# Designing an antibody Fv against a Bacillus YokE-like PH domain-containing protein

The target, a YokE-like PH domain-containing protein from Bacillus: MIKQDLLYENELVKNYIQAYYKNQSGLSILAGNVFNSPNIPGTLVATNMRMFFYTEVMKVNKVLIEIDYKEIMKINEKKQSIGMLKTIPSIVVHHKEEEIFSTMGDLEAFSKLKSFFSVIPVNK

The starting Fv, with its heavy and light chains each numbered sequentially: VH: QVQLVQSGAEVKKPGSSVKVSCKASGGTFSDAGIHWVRQAPGQGLEWMGEILPEYGAWDYNQRFKGRVTITADESTSTAYMELSSLRSEDTAVYYCARDNYFGGPFGLDIWGQGTLVTVSS VL: DIVMTQTPLSLSVTPGQPASISCRSSQSLVDILGINWLHWYLQKPGQSPQLLIYEASNRASGVPDRFSGSGSGTDFTLKISRVEAEDVGVYYCMQKYDSPGTFGQGTKLEIK

Folding the sequences together gives this model.
Amino acid sequence: MIKQDLLYENELVKNYIQAYYKNQSGLSILAGNVFNSPNIPGTLVATNMRMFFYTEVMKVNKVLIEIDYKEIMKINEKKQSIGMLKTIPSIVVHHKEEEIFSTMGDLEAFSKLKSFFSVIPVNK
Amino acid sequence: QVQLVQSGAEVKKPGSSVKVSCKASGGTFSDAGIHWVRQAPGQGLEWMGEILPEYGAWDYNQRFKGRVTITADESTSTAYMELSSLRSEDTAVYYCARDNYFGGPFGLDIWGQGTLVTVSS
Amino acid sequence: DIVMTQTPLSLSVTPGQPASISCRSSQSLVDILGINWLHWYLQKPGQSPQLLIYEASNRASGVPDRFSGSGSGTDFTLKISRVEAEDVGVYYCMQKYDSPGTFGQGTKLEIK
Repeated sequence: MIKQDLLYENELVKNYIQAYYKNQSGLSILAGNVFNSPNIPGTLVATNMRMFFYTEVMKVNKVLIEIDYKEIMKINEKKQSIGMLKTIPSIVVHHKEEEIFSTMGDLEAFSKLKSFFSVIPVNK
Repeated sequence: QVQLVQSGAEVKKPGSSVKVSCKASGGTFSDAGIHWVRQAPGQGLEWMGEILPEYGAWDYNQRFKGRVTITADESTSTAYMELSSLRSEDTAVYYCARDNYFGGPFGLDIWGQGTLVTVSS
Repeated sequence: DIVMTQTPLSLSVTPGQPASISCRSSQSLVDILGINWLHWYLQKPGQSPQLLIYEASNRASGVPDRFSGSGSGTDFTLKISRVEAEDVGVYYCMQKYDSPGTFGQGTKLEIK
């Protein structure tokens, strides 16, 4: 449950979508039982100021990623490897880091994910 | 179709422990939480805790913290609830139930058949 | 803990007549996305509970359309437009907005 105290003063939610976030930092250090699960389910929330990724997988710091719109350099589609010579379509957000989001091969859901990103501001 | 099958009824003495199992068949624990809910005879439902087996995340009702331990074995798609230092007030039917954390429907959409635990001297 | 208060605690209904059950929470259950984290369950005699309504107003799969949920924030209602004999049992509202999850006391529905 995404509570009000996660919003800044005068911040308004504009859109949201469920997606998977590719964990690049090894979340296994948090509980010892996140058994090499590199794709974290959660909710992308777009506001008038930023987007952030919220997940219930974590007991602490349930907002894994925050991206200020002013920091976004580029957003593009890319194929993500999921092992065993298999790939899935993904969206890459380029800011200070690369953040990778997917629908784990659900192509109908991925089309909706692309629409979610199509209106996200990108820094010129 | 996913089903949750629980271990059989148990009779226990005060001060002992019980461990109830909950096996998912016809599916896995992917993006799901397993909750434990108990019901004393003639009483309502009481939430005990939950686990997200895929991620090893858990949460307990503070009324049971220290006596309840919830675990899971993802390889066998089985969750466990252990309640220690049993009292007569712990006599209840213990249910496991699934919650989807992604893709919905959200809420406890699949329930086990229940396991009666009787605590008597 | 969030306290869930159901009214009435017992309800006797003539078949074919409507029924209405109220659930009130001690604090708001709506999040910043507008989602109300309130669910309704039916426990038929001798059975495990079953999900009826999730997120205040969405019917679970296989639930007849005579069941509907409404409300937001702290006040929620479950309605049965035409009670049938198979609707007998105990109805529970439940919140999962905050830990621990909590249930209402239950409302027993009987046929007159």

All structures and binding outcomes here are predicted by a model, and none is measured in an experiment.

## The light chain and the target's N-terminus

What happens when light W37->F is paired with light D98->W? Predicted binding is greatly reduced. In the starting design, framework residue W37 rests against target M1, while D98 in CDR-L3 forms a salt bridge with target K3. The mutant has no reliable modelled placement, so the cause could be the smaller ring, the lost charge or both. The starting sequence remains the working design.

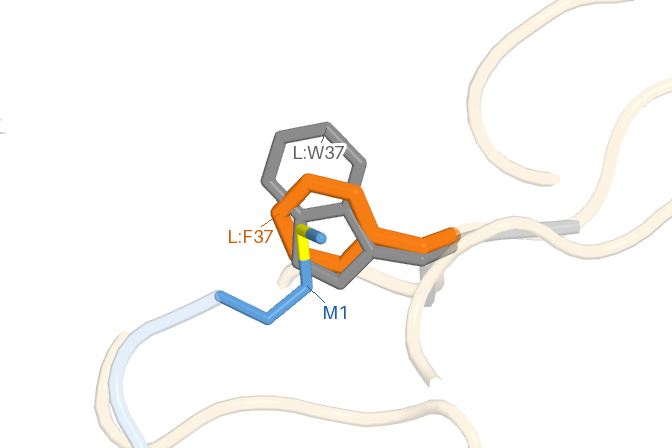
Light W37->F overlaid on the earlier pose near target M1, with the old side chain gray, the new one orange and the target's residues blue. In every panel, a dashed line is a polar contact in that particular model; only those that persist from model to model count as bonds in the text.

## Heavy CDR-H2

How do heavy E54->Y and D59->W fare together? This mutant is expected to be a much weaker binder. Neither acidic residue has a steady contact with the target, and the version with two bulky aromatics cannot be placed with confidence. The contacts do not explain the loss.

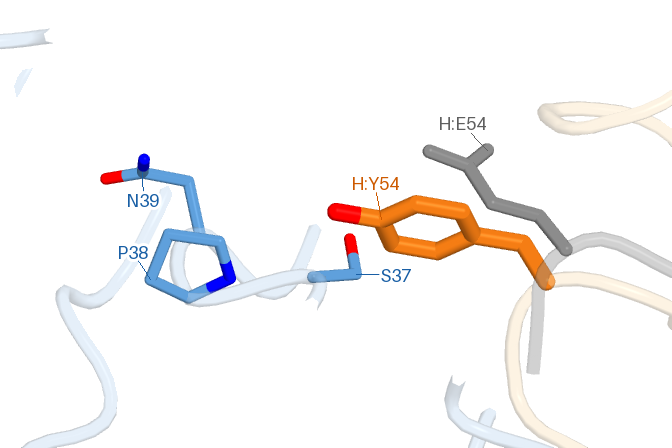
Heavy E54->Y overlaid on the earlier pose, with target S37, P38 and N39.

## Light CDR-L1

What does light L33->R do? The predicted effect is strongly negative. The leucine sits among target I2, V13, Y16 and V45, a largely hydrophobic patch built from loops and strands. No dependable pose emerges with arginine, probably because its long, charged side chain is costly to bury there.

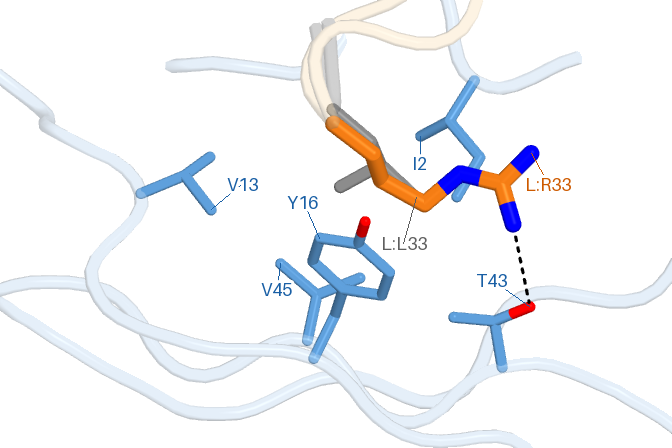
Light L33->R among target I2, V13, Y16, T43 and V45.

And light I32->V, one position earlier? This change is expected to enhance affinity, and it enters the working design. Like isoleucine, valine makes a backbone-to-backbone hydrogen bond with target I2 and touches I2, K3, Q4, L7 and V13. The same partners remain, so the contacts leave the gain unexplained, though a branched side chain one carbon smaller may fit more comfortably.

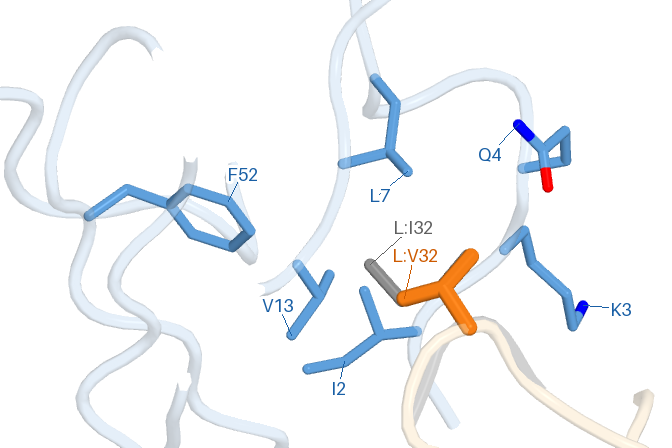
Light I32->V with target I2, K3, Q4, L7, V13 and F52.

## Heavy CDR-H1 and CDR-H3

Does heavy D31->S make a difference? Predicted binding is essentially unchanged, and the working design keeps D31. The aspartate in CDR-H1 both hydrogen bonds to target Y20 and leans against it. Serine retains only the hydrogen bond, and heavy W58 loses its contact with target K59. A negative charge seems unnecessary at this position.

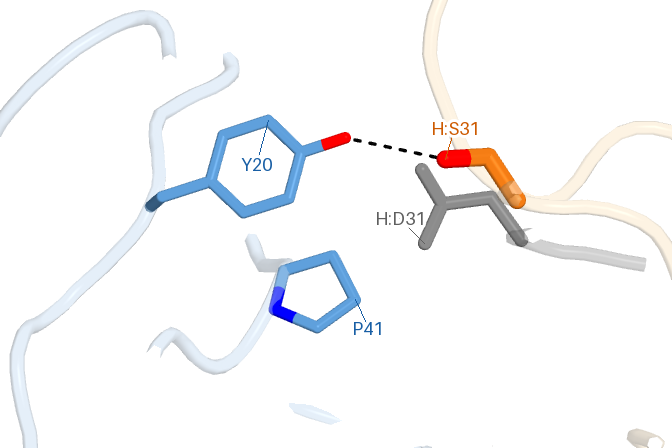
Heavy D31->S beside target Y20 and P41.

What about heavy Y101->L in CDR-H3? It is expected to reduce affinity sharply. The tyrosine lies against target P41 and V57, while the mutant has no trustworthy pose to compare. Within this particular sequence, exchanging a flat ring for a branched side chain may disturb how the loop sits.

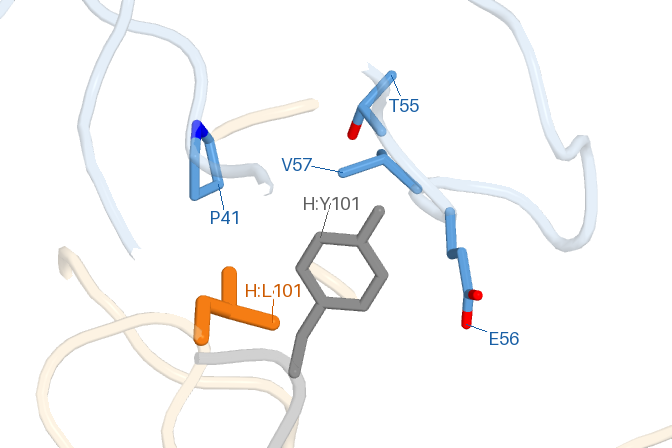
Heavy Y101->L with target P41, T55, E56 and V57.

## Light CDR-L1 and the adjoining framework

How does the design respond to light D31->Y with light W37->E? Predicted binding falls steeply. In the working design, light D31 touches target I2 and W37 covers target M1, but the mutant's placement is uncertain. Glutamate is plausibly a poor substitute for a broad ring beside methionine, although the added bulk at light 31 could also be responsible.

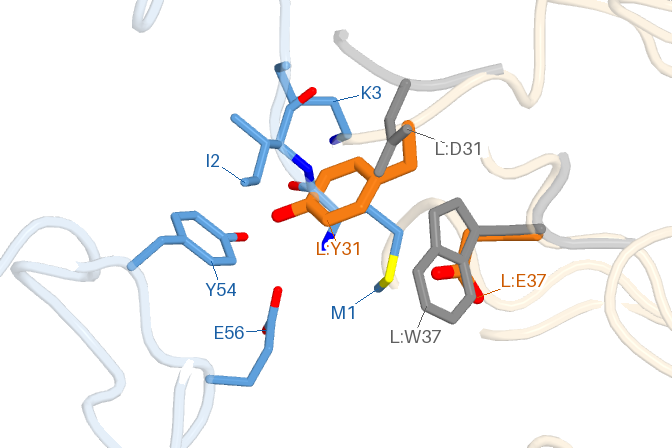
Light D31->Y and W37->E overlaid on the earlier pose, with target M1, I2, K3, Y54 and E56.

## Heavy CDR-H2 and light CDR-L3

What is the effect of heavy Y55->L? The mutant is expected to be a far weaker binder. Tyrosine spans target F35, S37, P41 and V57, and with leucine the model finds no convincing arrangement. Hydrophobicity alone appears insufficient here, so the ring's shape or its hydroxyl may matter.

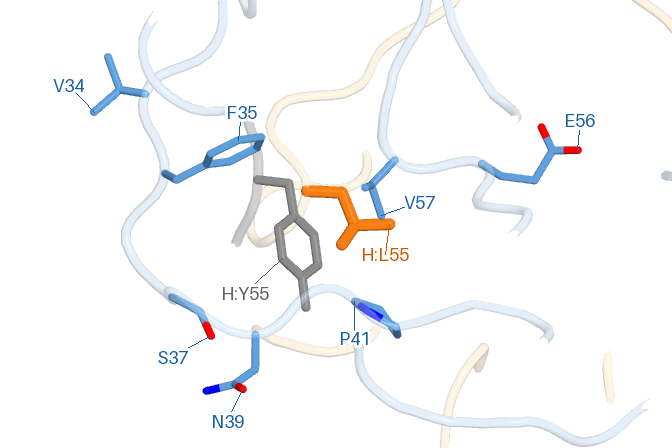
Heavy Y55->L overlaid on the earlier pose, with target residues including F35, S37, P41 and V57.

And if heavy Y55->G comes with light K96->G? The predicted effect is again strongly negative, with no reliable pose. Glycine removes the side chain behind Y55's packing and may loosen both loops. Light K96 only grazes target M1, which makes the tyrosine the likelier loss, but this mutant cannot separate the two.

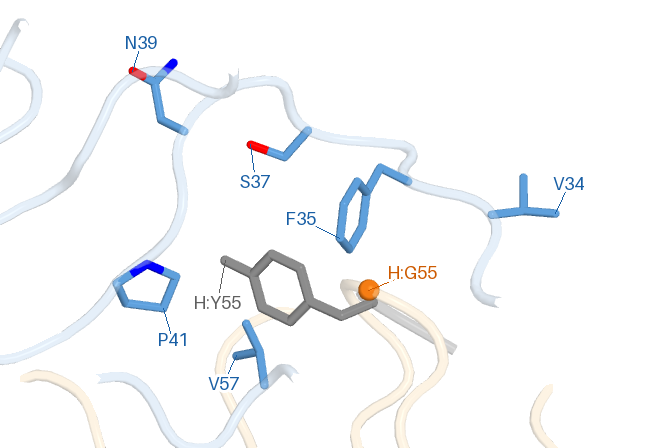
Heavy Y55->G overlaid on the earlier pose, with target V34, F35, S37, N39, P41 and V57.

## Across the heavy-chain loops

What comes of combining heavy D31->S with heavy D99->S? Predicted binding is improved, and both changes join the working design. S31 now only brushes target Y20, without the hydrogen bond, and position 99 in CDR-H3 has no steady target contact before or after. Elsewhere, heavy E50 gains a salt bridge with target K59, which heavy L52 also reaches. Contacts lapse between heavy Y55 and target F35, heavy W58 and target K59, and light V32 and target K3.

Because D31->S alone is neutral, the gain seems to need D99->S, by itself or in combination, perhaps through a resettling of the loops.

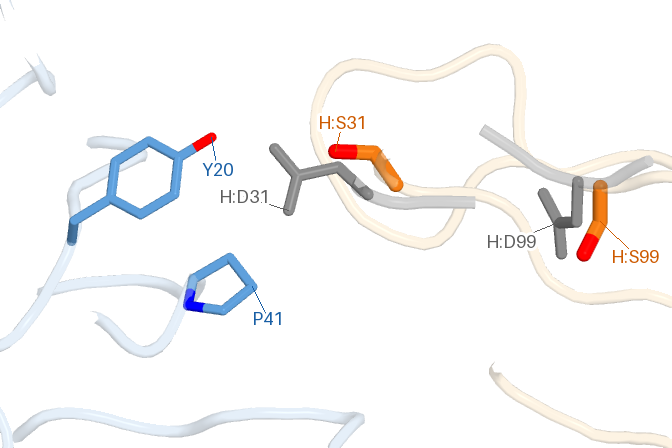
Heavy D31->S and D99->S, with target Y20 and P41.

How do heavy L52->R and Y101->F perform as a pair? They are expected to reduce affinity. L52 in CDR-H2 packs against target V57 and K59, whereas arginine hydrogen bonds to the backbone of target E56. F101 loses the tyrosine's contact with V57, and the salt bridge from heavy E50 to K59 disappears. Light V32 and L33 pick up target K3 and V13, respectively, apparently without making up the difference. A positive charge near K59 may be unfavorable, but neither change is tested alone.

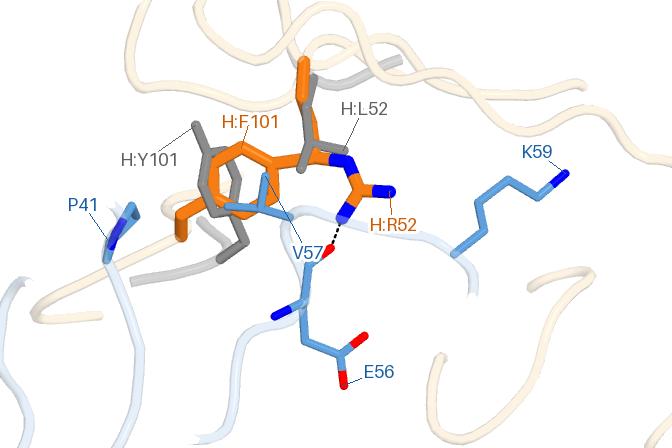
Heavy L52->R and Y101->F with target P41, E56, V57 and K59.

## Light CDR-L3

Where does light D98->Y leave the design? Predicted binding is much reduced, and the complex cannot be modelled confidently. Tyrosine has no negative charge to continue the aspartate's salt bridge with target K3. Together with the earlier mutant containing D98->W, this suggests that the site prefers an acid to an aromatic ring.

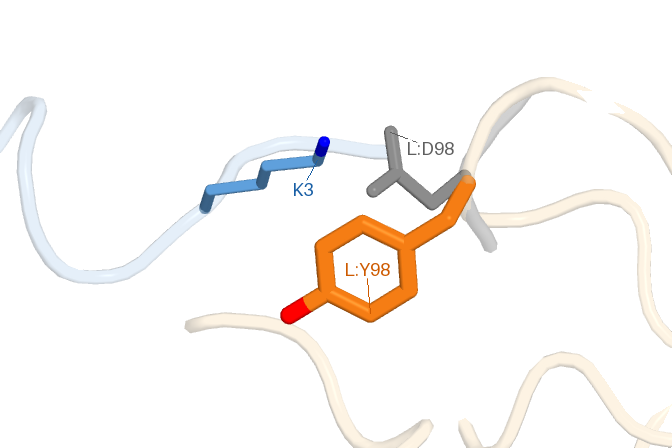
Light D98->Y overlaid on the earlier pose beside target K3.

What about its neighbors, light K96->A and Y97->R? Together they are expected to make a much weaker binder, with no dependable pose. Alanine removes a positive charge close to target K59, which in principle could help. However, Y97 lies against target M1 and K3, and arginine would put a new positive charge beside that lysine. This is a plausible cause, though the two effects are entangled.

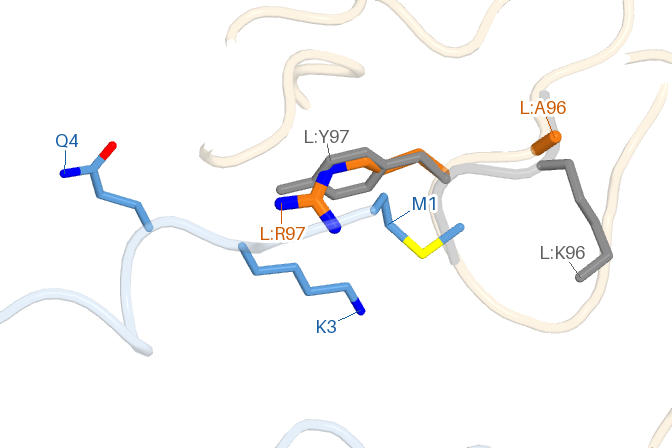
Light Y97->R and K96->A overlaid on the earlier pose, with target M1, K3 and Q4.

## The loops around target P41

How does heavy Y55->R fare? It is expected to reduce affinity greatly. In the current working design, Y55 contacts target S37, P41 and V57 and hydrogen bonds to the backbone of N39. Arginine can donate hydrogen bonds too, yet it yields no credible pose. As with leucine and glycine, the likely problem is losing a rigid ring with a polar tip.

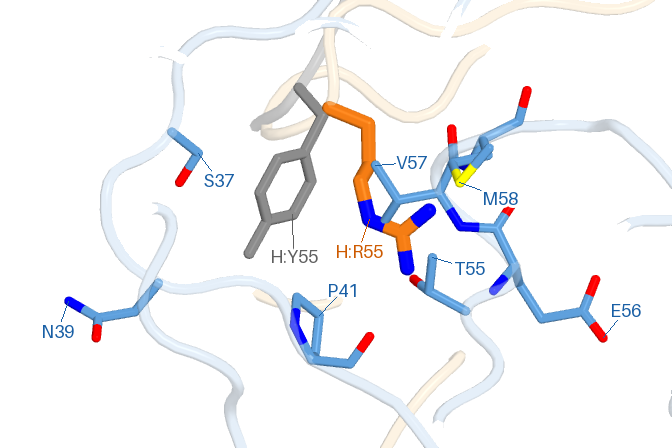
Heavy Y55->R overlaid on the earlier pose, with target residues including S37, N39, P41 and V57.

What follows from heavy S99->T? The predicted effect is neutral, so S99 stays. Neither residue steadily touches the target, although light L33 gains a contact with target V13. The position seems to accept either small hydroxyl-bearing side chain.

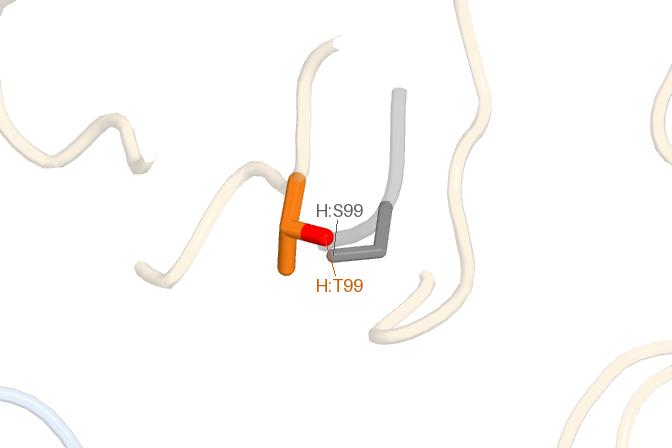
Heavy S99->T, with no target residue close enough to draw.

What happens with heavy F102->T and light K96->I? Predicted binding is greatly reduced. F102 in CDR-H3 spreads over target strand residues Q18, A19, Y20 and P41, plus G42, while threonine reaches only P41. Light I96 removes the like charge near target K59 and just skims M1. Heavy Y101 also shifts from target V57 to E56, and heavy L52 loses K59. The lost aromatic coverage is the most evident explanation, but the light-chain change may contribute.

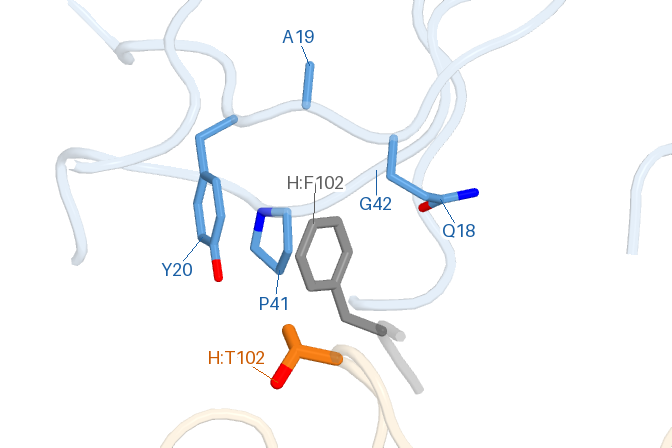
Heavy F102->T with target Q18, A19, Y20, P41 and G42.

And heavy Y101->L in the current working design? This time it is expected to enhance affinity, and it is kept. Leucine contacts target P41, where the tyrosine touches V57. Around it, heavy S31 gains a hydrogen bond to target Y20, heavy F102 reaches T103 and heavy F106 meets Q18. Heavy E50 and L52 let go of target K59, ending that salt bridge.

The only differences from the earlier Y101->L mutant are the serines at heavy 31 and 99. They may let CDR-H3 settle in a way that accommodates leucine, so a change's predicted value can depend on the sequence around it.

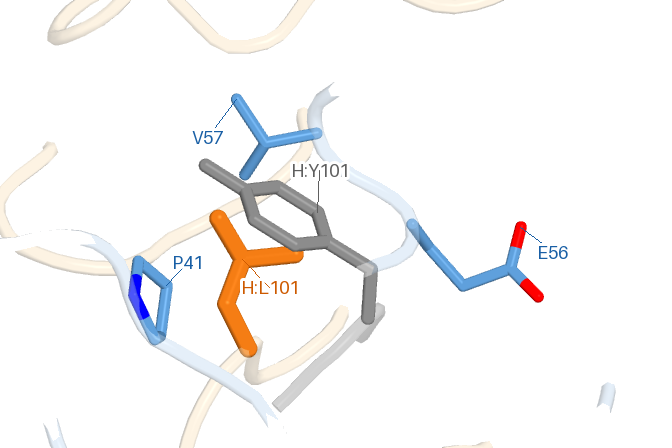
Heavy Y101->L with target P41, E56 and V57.

## The whole interface

The best design overall is: VH: QVQLVQSGAEVKKPGSSVKVSCKASGGTFSSAGIHWVRQAPGQGLEWMGEILPEYGAWDYNQRFKGRVTITADESTSTAYMELSSLRSEDTAVYYCARSNLFGGPFGLDIWGQGTLVTVSS VL: DIVMTQTPLSLSVTPGQPASISCRSSQSLVDVLGINWLHWYLQKPGQSPQLLIYEASNRASGVPDRFSGSGSGTDFTLKISRVEAEDVGVYYCMQKYDSPGTFGQGTKLEIK

It carries light I32->V and heavy D31->S, D99->S and Y101->L. It is expected to be a much stronger binder than the start, and its interface is modelled with confidence.

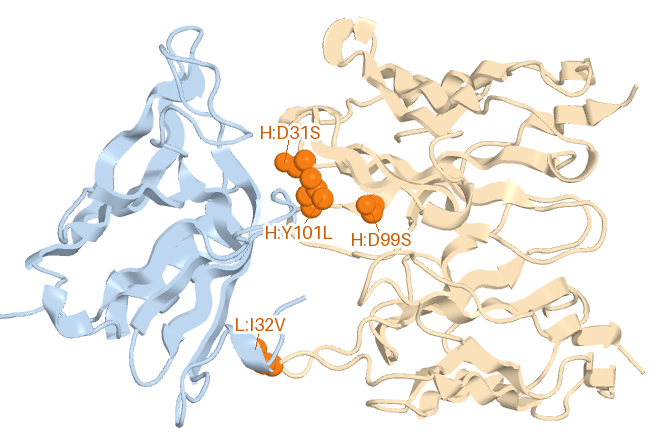
The final complex, with the target pale blue, the binder pale orange and side chains that differ from the start as orange spheres.

At the target's N-terminal end, the predictions favor hydrophobic packing with a matched charge alongside. Light 32 does better with valine than isoleucine while hydrogen bonding to the backbone of target I2. Light L33 suits the nonpolar patch around target V13, Y16 and V45, and an acid at light 98 pairs with target K3. The aromatic light W37 and Y97 cover target M1 and look worth keeping, although they are only changed in pairs with other positions.

On the heavy side, the predictions favor tyrosine at 55 against target N39, P41 and V57. Paired changes also support phenylalanine at 102 over the target's Q18 to Y20 strand, and leucine at 52 beside V57. Small, neutral polar residues suit heavy 31 and 99, and leucine at 101 is favored only once the two serines are present.

The predictions argue against putting charges into hydrophobic contacts, shrinking the rings at heavy 55 and 102, and swapping the acids at light 98 or heavy 54 and 59 for bulky aromatics. The changes they reward are modest reductions in size that leave the main contacts in place.